Nanobody replacements against an archaeal ArnR1-like winged helix-turn-helix protein

The nanobody covers a surface of beta strands and neighbouring loops on an archaeal ArnR1-like winged helix-turn-helix domain-containing protein, where hydrophobic side chains lie among acidic ones. All structures and outcomes here reflect a computer model's reading of the interface, and none comes from an experiment.

Target sequence: METRRSKLEIYLEVLKIVKGGTDKPTRIMYQANISWQPLMKILSSMVSQELIEEIDMTSGGRRRDKRTSRIYVITMKGEQVIRYFKGVKDFELKDVNIPL

Starting binder sequence: EVQLVESGGGLVQAGDSLRLSCTASGRTYGAVPFAWFRQAPGKEREFVSVIVLYVDKTDYADSVRGRFSISADSAKNTVYLQMNSLKPEDTAVYYCAVRAPSTTVNPRIESDYDHWGQGTQVTVSS

Predicted structure:
Amino acid sequence: METRRSKLEIYLEVLKIVKGGTDKPTRIMYQANISWQPLMKILSSMVSQELIEEIDMTSGGRRRDKRTSRIYVITMKGEQVIRYFKGVKDFELKDVNIPL
Amino acid sequence: EVQLVESGGGLVQAGDSLRLSCTASGRTYGAVPFAWFRQAPGKEREFVSVIVLYVDKTDYADSVRGRFSISADSAKNTVYLQMNSLKPEDTAVYYCAVRAPSTTVNPRIESDYDHWGQGTQVTVSS
């Protein structure tokens, strides 16, 4: 059986990874097994659709400690999307816009 | 419309403990950073504490670290601030605030929060 993931499956997998508490984009990339550019498109799409939120965890103004630590966390809307697709897992949604 | 209601303020003596609550009603749209700020008489509003929901990350102003603890009960849509070892300099109106998603948020910065409660007075006497 071929195991290639559809664009929707990859999109939902990223969202589920973020729901699970993996918040750093490099770790999300590893867990989702996709390259950086597709991941950043997915994350940007999810932020613009309010499925996740981007938070700047940079703690201070010191240059040596100034690591931009952008993390991604799921929103209530993102959880609702996951629950929706869990309830229709045998149903293919043709009306969902996946910007991959 | 999001509404935030703080409660639990009051008059206490130095060394006492107090727990503040902030309950959100209406649609928060996944307001992920939940923060407490405070404003003492004659001073600007300052950051106290934040919890980033779903990832269980918290942060505190240096002046309260080790004495205050923030937590959340998502089932009740409520965030708590446990304040221990209170000092007279903790006297202030305490505000909770949330940020609607859609942009990058710095959780320590007051201007990054969209919705604010009306505040609850905490007075710590010597």

Numbering runs sequentially along each chain and follows no antibody scheme. Residues belong to the binder unless marked as the target's. Initially, CDR1 and CDR2 cover target I55 and V73, while CDR3 pairs with the backbone of target E54 and D56. Each design is made from, and compared with, the parent sequence, meaning the best design so far.

Y54K+P107V replaces a CDR2 tyrosine resting on target I74 and a CDR3 proline against target I55. It is predicted to raise binding and becomes the parent sequence. K54 forms a salt bridge with target E79, V107 touches target M57, and both N106 and the V107 backbone hydrogen-bond to target D56. Removing proline frees a backbone NH, which may help, although either replacement could account for the gain.

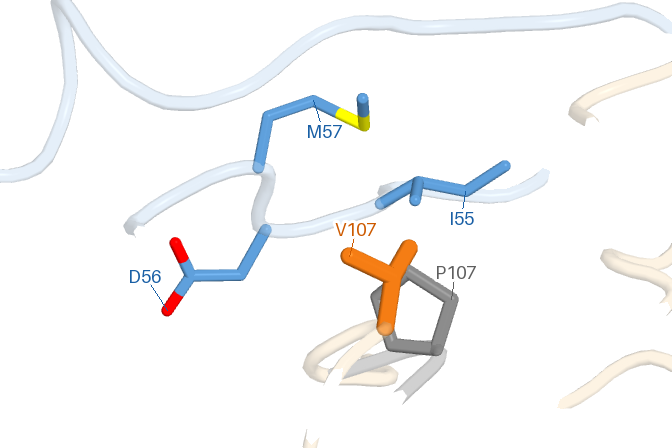
P107V beside target I55, D56 and M57, with the old side chain gray, the new one orange and target residues blue. Throughout, dashed lines are the polar contacts of just the one model drawn; the text goes by what most predictions agree on, which may be fewer bonds.

R108N changes a CDR3 arginine lying against target S59. The variant is modelled as a worse binder than the parent sequence and is dropped. N108 keeps that contact and hydrogen-bonds to the target S59 backbone, but N106 loses its bond to target D56. A shorter side chain may let the loop settle less favorably.

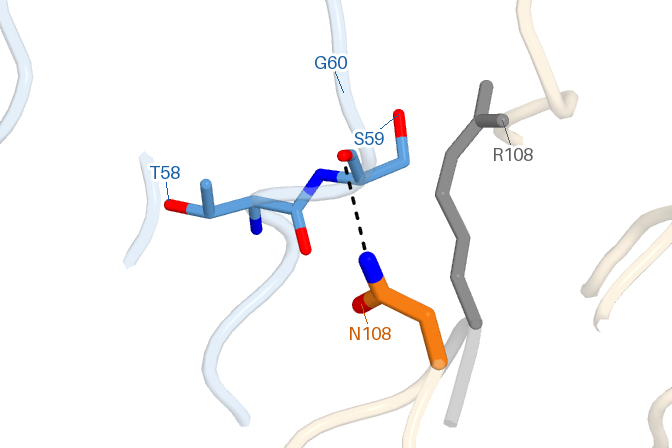
R108N near target T58, S59 and G60.

A31I+V32R+T103G alters CDR1, where A31 meets target V73 and V32 grazes target E53, and CDR3, where T103 brushes target E54. The binder is expected to be better able to bind, and all three replacements carry forward. I31 has no steady contact, but R32 lies across target I55 and V73 and hydrogen-bonds to the target I74 backbone. G103 pairs with the target E54 backbone. Arginine's reach and glycine's flexibility are both plausible contributors.

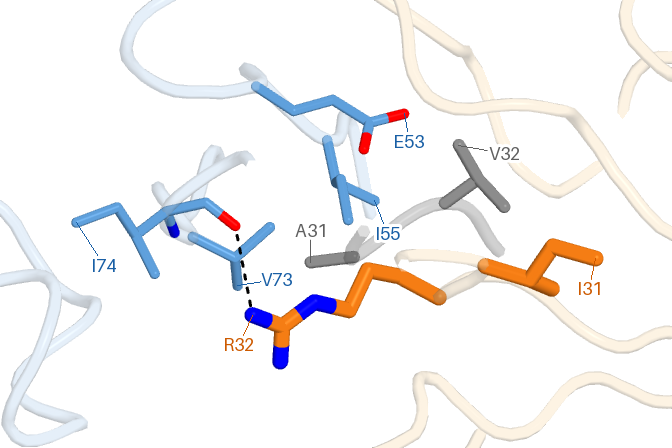
V32R and A31I with target E53, I55, V73 and I74.

Y29V+R108N replaces the CDR1 tyrosine on target M76 and the arginine on target S59. Computed affinity declines sharply, so the parent sequence stays. The variant cannot be placed reliably on the target. R108N alone is unfavorable in an earlier background, and losing the tyrosine ring may add to the cost.

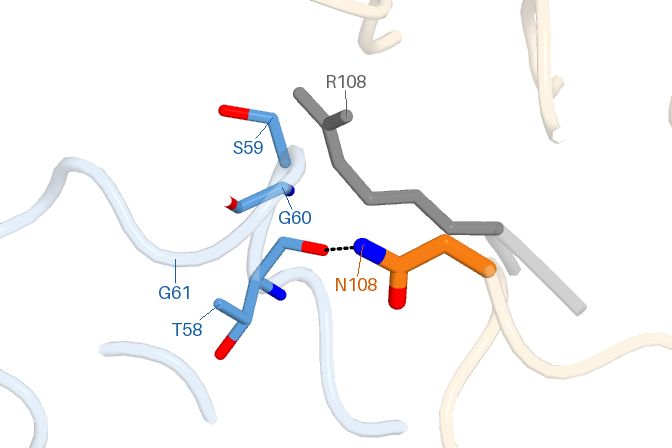
R108N with target T58, S59, G60 and G61.

Y29W+R32F changes the same tyrosine on target M76, plus the arginine spanning target I55, V73 and I74. The modelled interaction is undermined, and neither replacement is kept. W29 finds no lasting contact and F32 only skims target E53. Phenylalanine cannot supply arginine's side-chain hydrogen bond, and tryptophan may fit the tyrosine's place poorly.

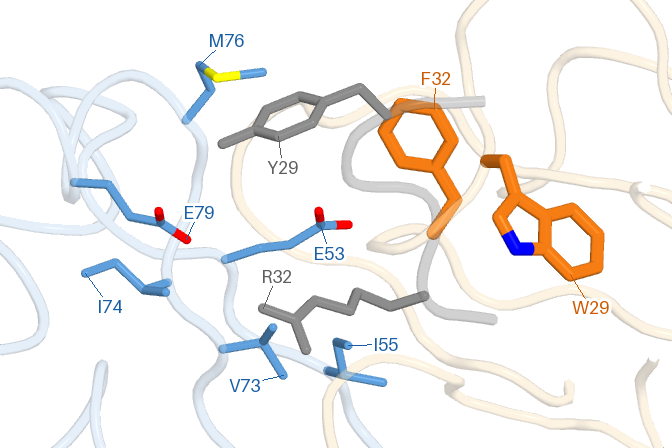
R32F and Y29W among target E53, I55, V73, I74, M76 and E79.

T104V+R108S+I109N acts on CDR3, where T104 hydrogen-bonds to target E54, R108 meets target S59 and I109 has no steady partner. The prediction places it below the parent sequence, which stays. V104 still touches target E54 but lacks the hydroxyl for that bond. S108 bonds to the target T58 backbone, and N109 remains unengaged. The lost hydroxyl or the shorter residue at 108 may outweigh the added contacts.

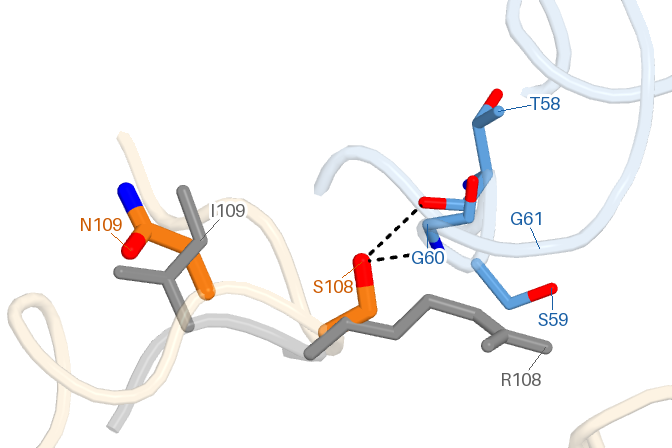
R108S and I109N near target T58, S59, G60 and G61.

N106Q+V107R+R108I replaces consecutive CDR3 residues: N106 and V107 bond to target D56, V107 also meets target M57, and R108 touches target S59. It is predicted to lower binding greatly and is discarded. No dependable bound arrangement emerges, so contacts cannot show which replacement is responsible.

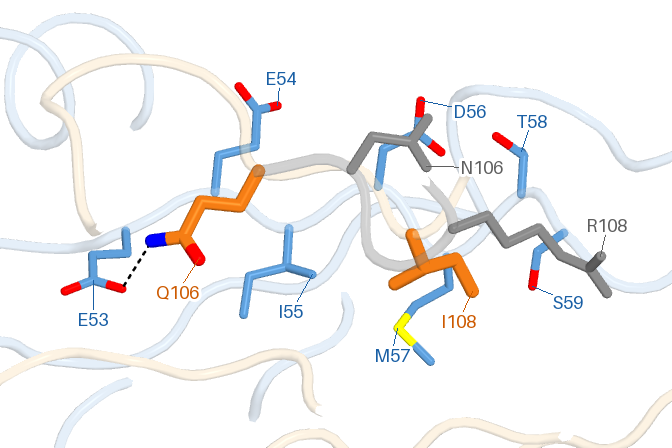
R108I and N106Q along target E53 through S59.

K57R+N106K changes a CDR2 lysine that pairs with target D23, touches target I71 and sits near the like-charged target K24, plus the asparagine bonded to target D56. The variant is modelled as a better binder and becomes the parent sequence. R57 keeps the salt bridge and rests against target D23, K24 and I71, while K106 touches target D56 without the hydrogen bond. Arginine's broad head group, or added positive charge beside an acidic residue, could explain the gain.

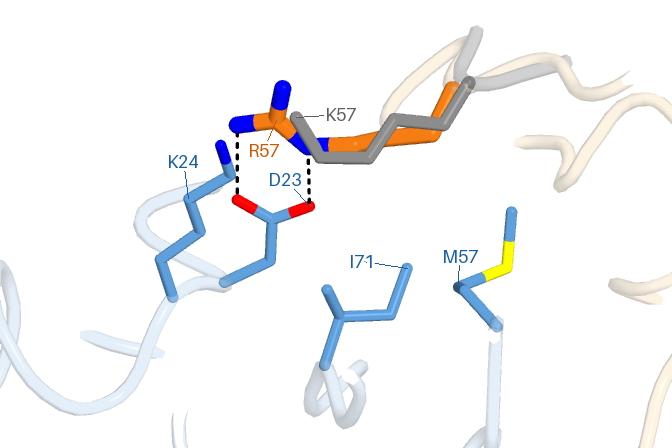
K57R with target D23, K24, M57 and I71.

R108S shortens the arginine that now both touches target S59 and bonds to its backbone. The binder is expected to be less able to bind, so R108 stays. S108 bonds to the target T58 backbone instead, and binder F47 and D59 reach target S59. As with asparagine, extra contacts do not appear to compensate for a small side chain here.

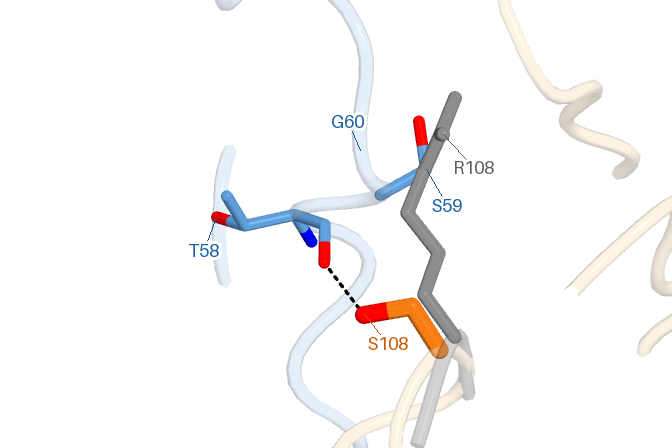
R108S beside target T58, S59 and G60.

Y29F+V107L removes the hydroxyl from the tyrosine on target M76 and enlarges the valine at target D56 and M57. Computed affinity falls far below that of the parent sequence, which is retained. F29 has no stable contact, and R32 loses target V73 and I74. L107 touches target I55 and M57 but gives up the backbone bond to target D56. These conservative replacements seem to disturb both CDR1 and CDR3.

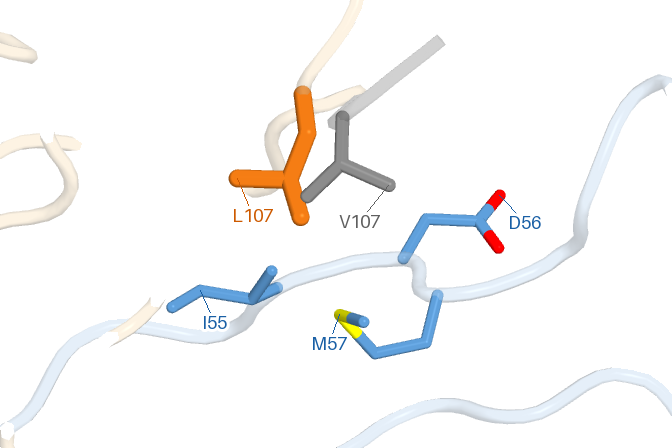
V107L with target I55, D56 and M57.

T58V+V107R changes a CDR2 threonine that grazes target M57 and the valine engaging target D56 and M57. The modelled interaction is severely undermined, and the pair is dropped. No reliable placement is found. Both designs containing V107R end this way, suggesting that a long, charged side chain fits poorly here, though it is never tested alone.

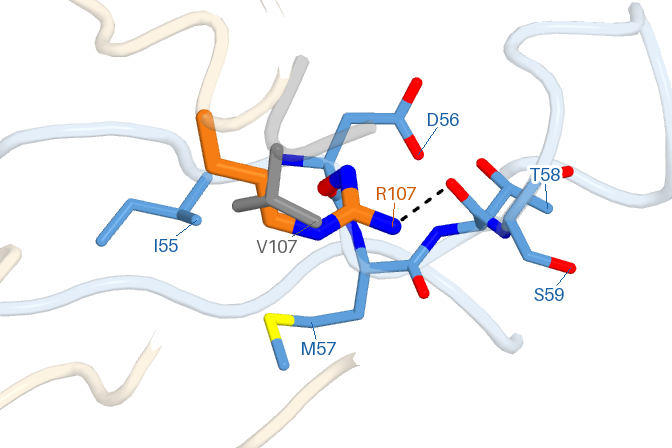
V107R along target I55 through S59.

T58N+V105K alters that threonine near target M57 and a CDR3 valine that touches target I55 and pairs with the backbone of target E54 and D56. The prediction places it far below the parent sequence, and it is discarded. N58 remains peripheral, K105 retains only the bond to target D56, and G103 loses its bond to target E54. A flexible, charged lysine may be ill suited beside hydrophobic target I55.

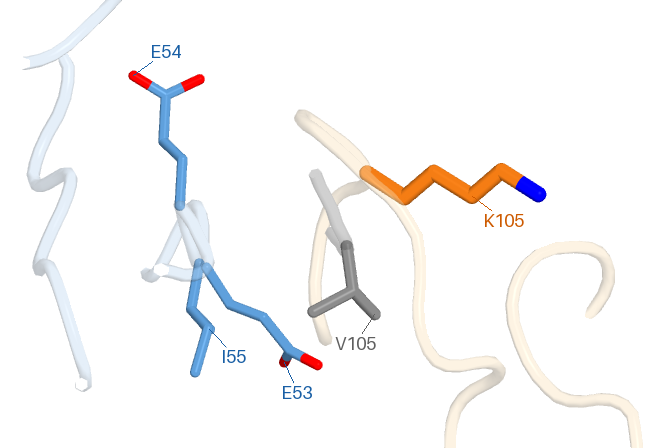
V105K beside target E53, E54 and I55.

Y29L+S102K replaces the tyrosine on target M76 and a CDR3 serine that brushes target E53. It is predicted to lower binding and is not kept. K102 stays marginal, L29 has no steady partner, and R32 again loses target V73 and I74. This suggests that Y29 helps position CDR1.

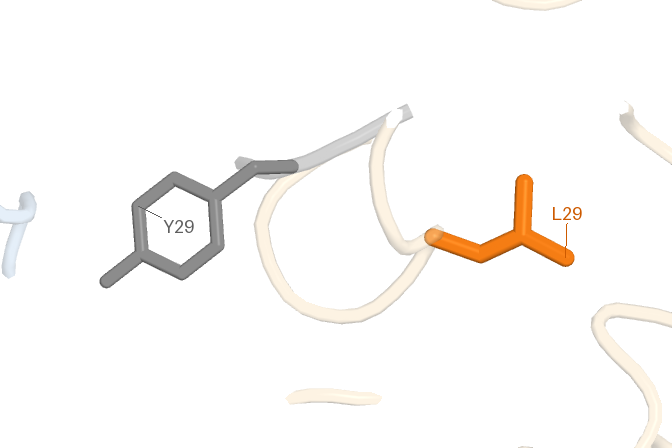
Y29L, with the old binder laid onto the new pose and no target residue close enough to draw.

Y29F+G103N changes the tyrosine on target M76 and the glycine paired with target E54. The variant is modelled as a much worse binder, leaving the parent sequence in place. N103 preserves the backbone bond and reaches target V47, but F29 disengages and R32 loses target V73 and I74. Both Y29F designs share these losses, hinting that the hydroxyl matters.

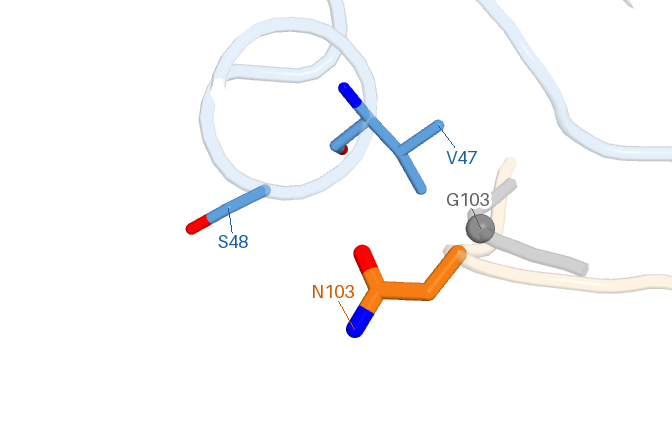
G103N near target V47 and S48.

V55P+R108Y replaces a CDR2 valine against target D23 and V73 and the arginine bonded to target S59. The binder is expected to be about as able to bind as before, and the parent sequence stays. P55 only skims target D23, whereas Y108 lies along target M57, T58 and S59 and bonds to the target M57 backbone. A loss in CDR2 may offset a gain in CDR3, or both may be neutral.

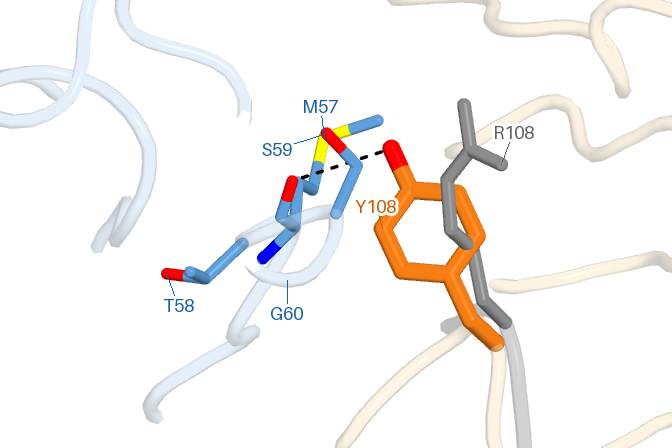
R108Y with target M57, T58, S59 and G60.

V105P changes the valine that touches target I55 and pairs with the backbone of target E54 and D56. Computed affinity improves, and the replacement carries forward. P105 keeps the bond to target D56, although both it and G103 lose their backbone bonds to target E54. Salt bridges form from R32 to target E53 and from K54 to target E79, the latter having lapsed in the parent sequence. The V105K design loses the same backbone bonds, so the difference may lie in proline's compact ring holding the loop in a suitable shape.

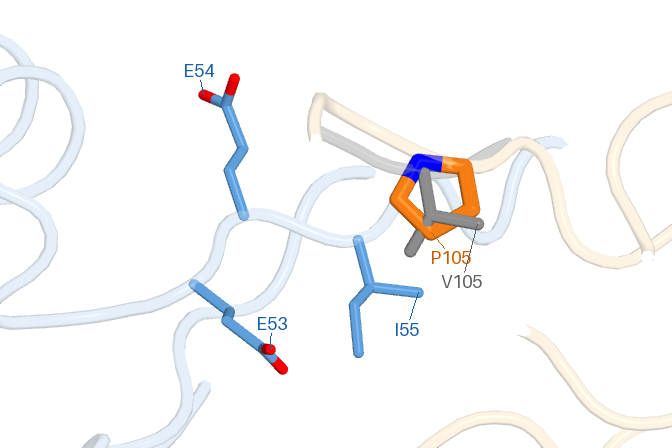
V105P beside target E53, E54 and I55.

S102V replaces a CDR3 serine that now has no steady target contact. The modelled interaction is essentially undisturbed, and S102 stays. Valine finds no partner either, which probably explains the indifference.

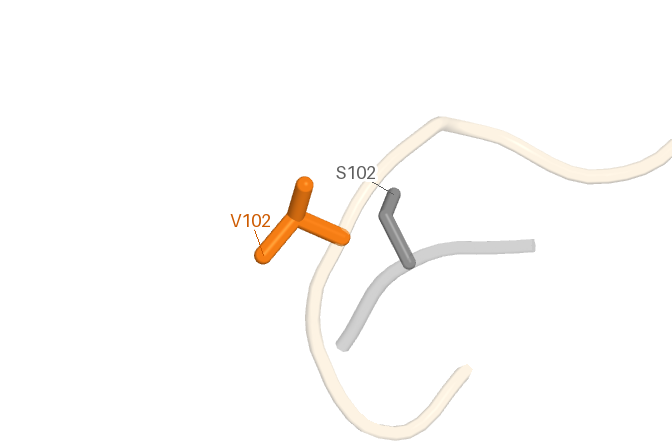
S102V, with no target residue close enough to draw.

V55I enlarges the CDR2 valine lying against target G21, D23 and V73. The prediction places it about level with the parent sequence, so V55 stays. Isoleucine meets the same residues, and its extra carbon appears to be tolerated without adding much.

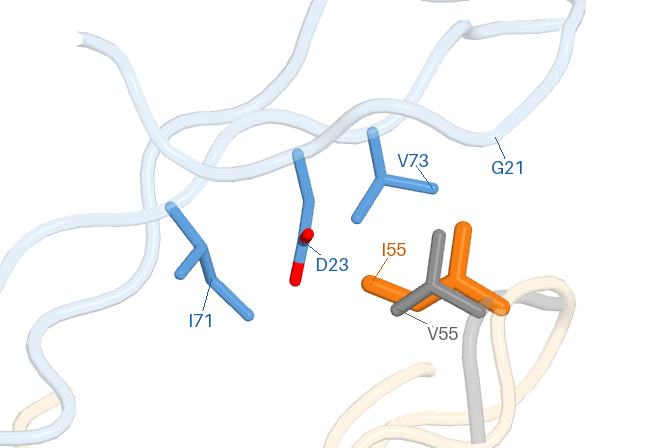
V55I among target G21, D23, I71 and V73.

The best design overall is A31I+V32R+Y54K+K57R+T103G+V105P+N106K+P107V. It is predicted to bind far better than the starting nanobody, with moderate confidence in the modelled interface.

Final binder sequence: EVQLVESGGGLVQAGDSLRLSCTASGRTYGIRPFAWFRQAPGKEREFVSVIVLKVDRTDYADSVRGRFSISADSAKNTVYLQMNSLKPEDTAVYYCAVRAPSGTPKVRIESDYDHWGQGTQVTVSS

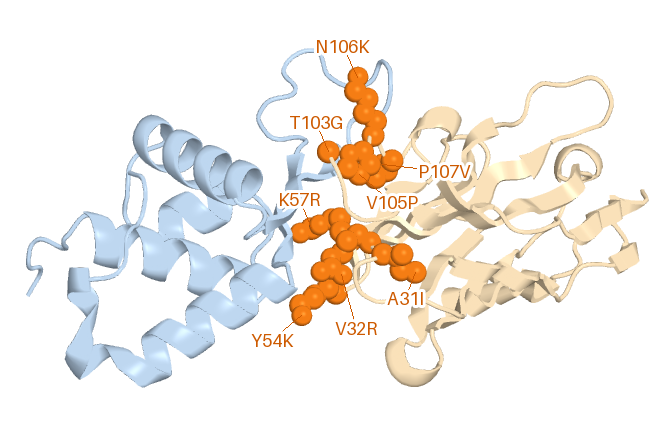
The whole final complex, with the target pale blue, the binder pale orange and side chains that differ from the start as orange spheres.

The predictions favor a binder that runs CDR3 along target E53 through S59. This takes a hydroxyl at 104 for target E54, a proline at 105 and a compact valine at 107, with the last two bonding to the target D56 backbone. K106 lies against the same aspartate. Position 108 appears to prefer a large side chain, arginine or possibly tyrosine. Around target I55, I71 and V73, the predictions favor hydrophobic cover from P33, V52 and V55, bordered by positive residues: R32 for target E53, K54 for target E79 and R57 for target D23. Several of these arrive with other replacements, so their separate contributions are uncertain.

The predictions also favor keeping Y29 on target M76, since every design replacing it fares worse, though always with a second change. They argue against small polar residues at 108 and, less directly, against phenylalanine at 32, lysine at 105, and leucine or arginine at 107. Valine at 102 and isoleucine at 55 are tolerated but bring no predicted gain.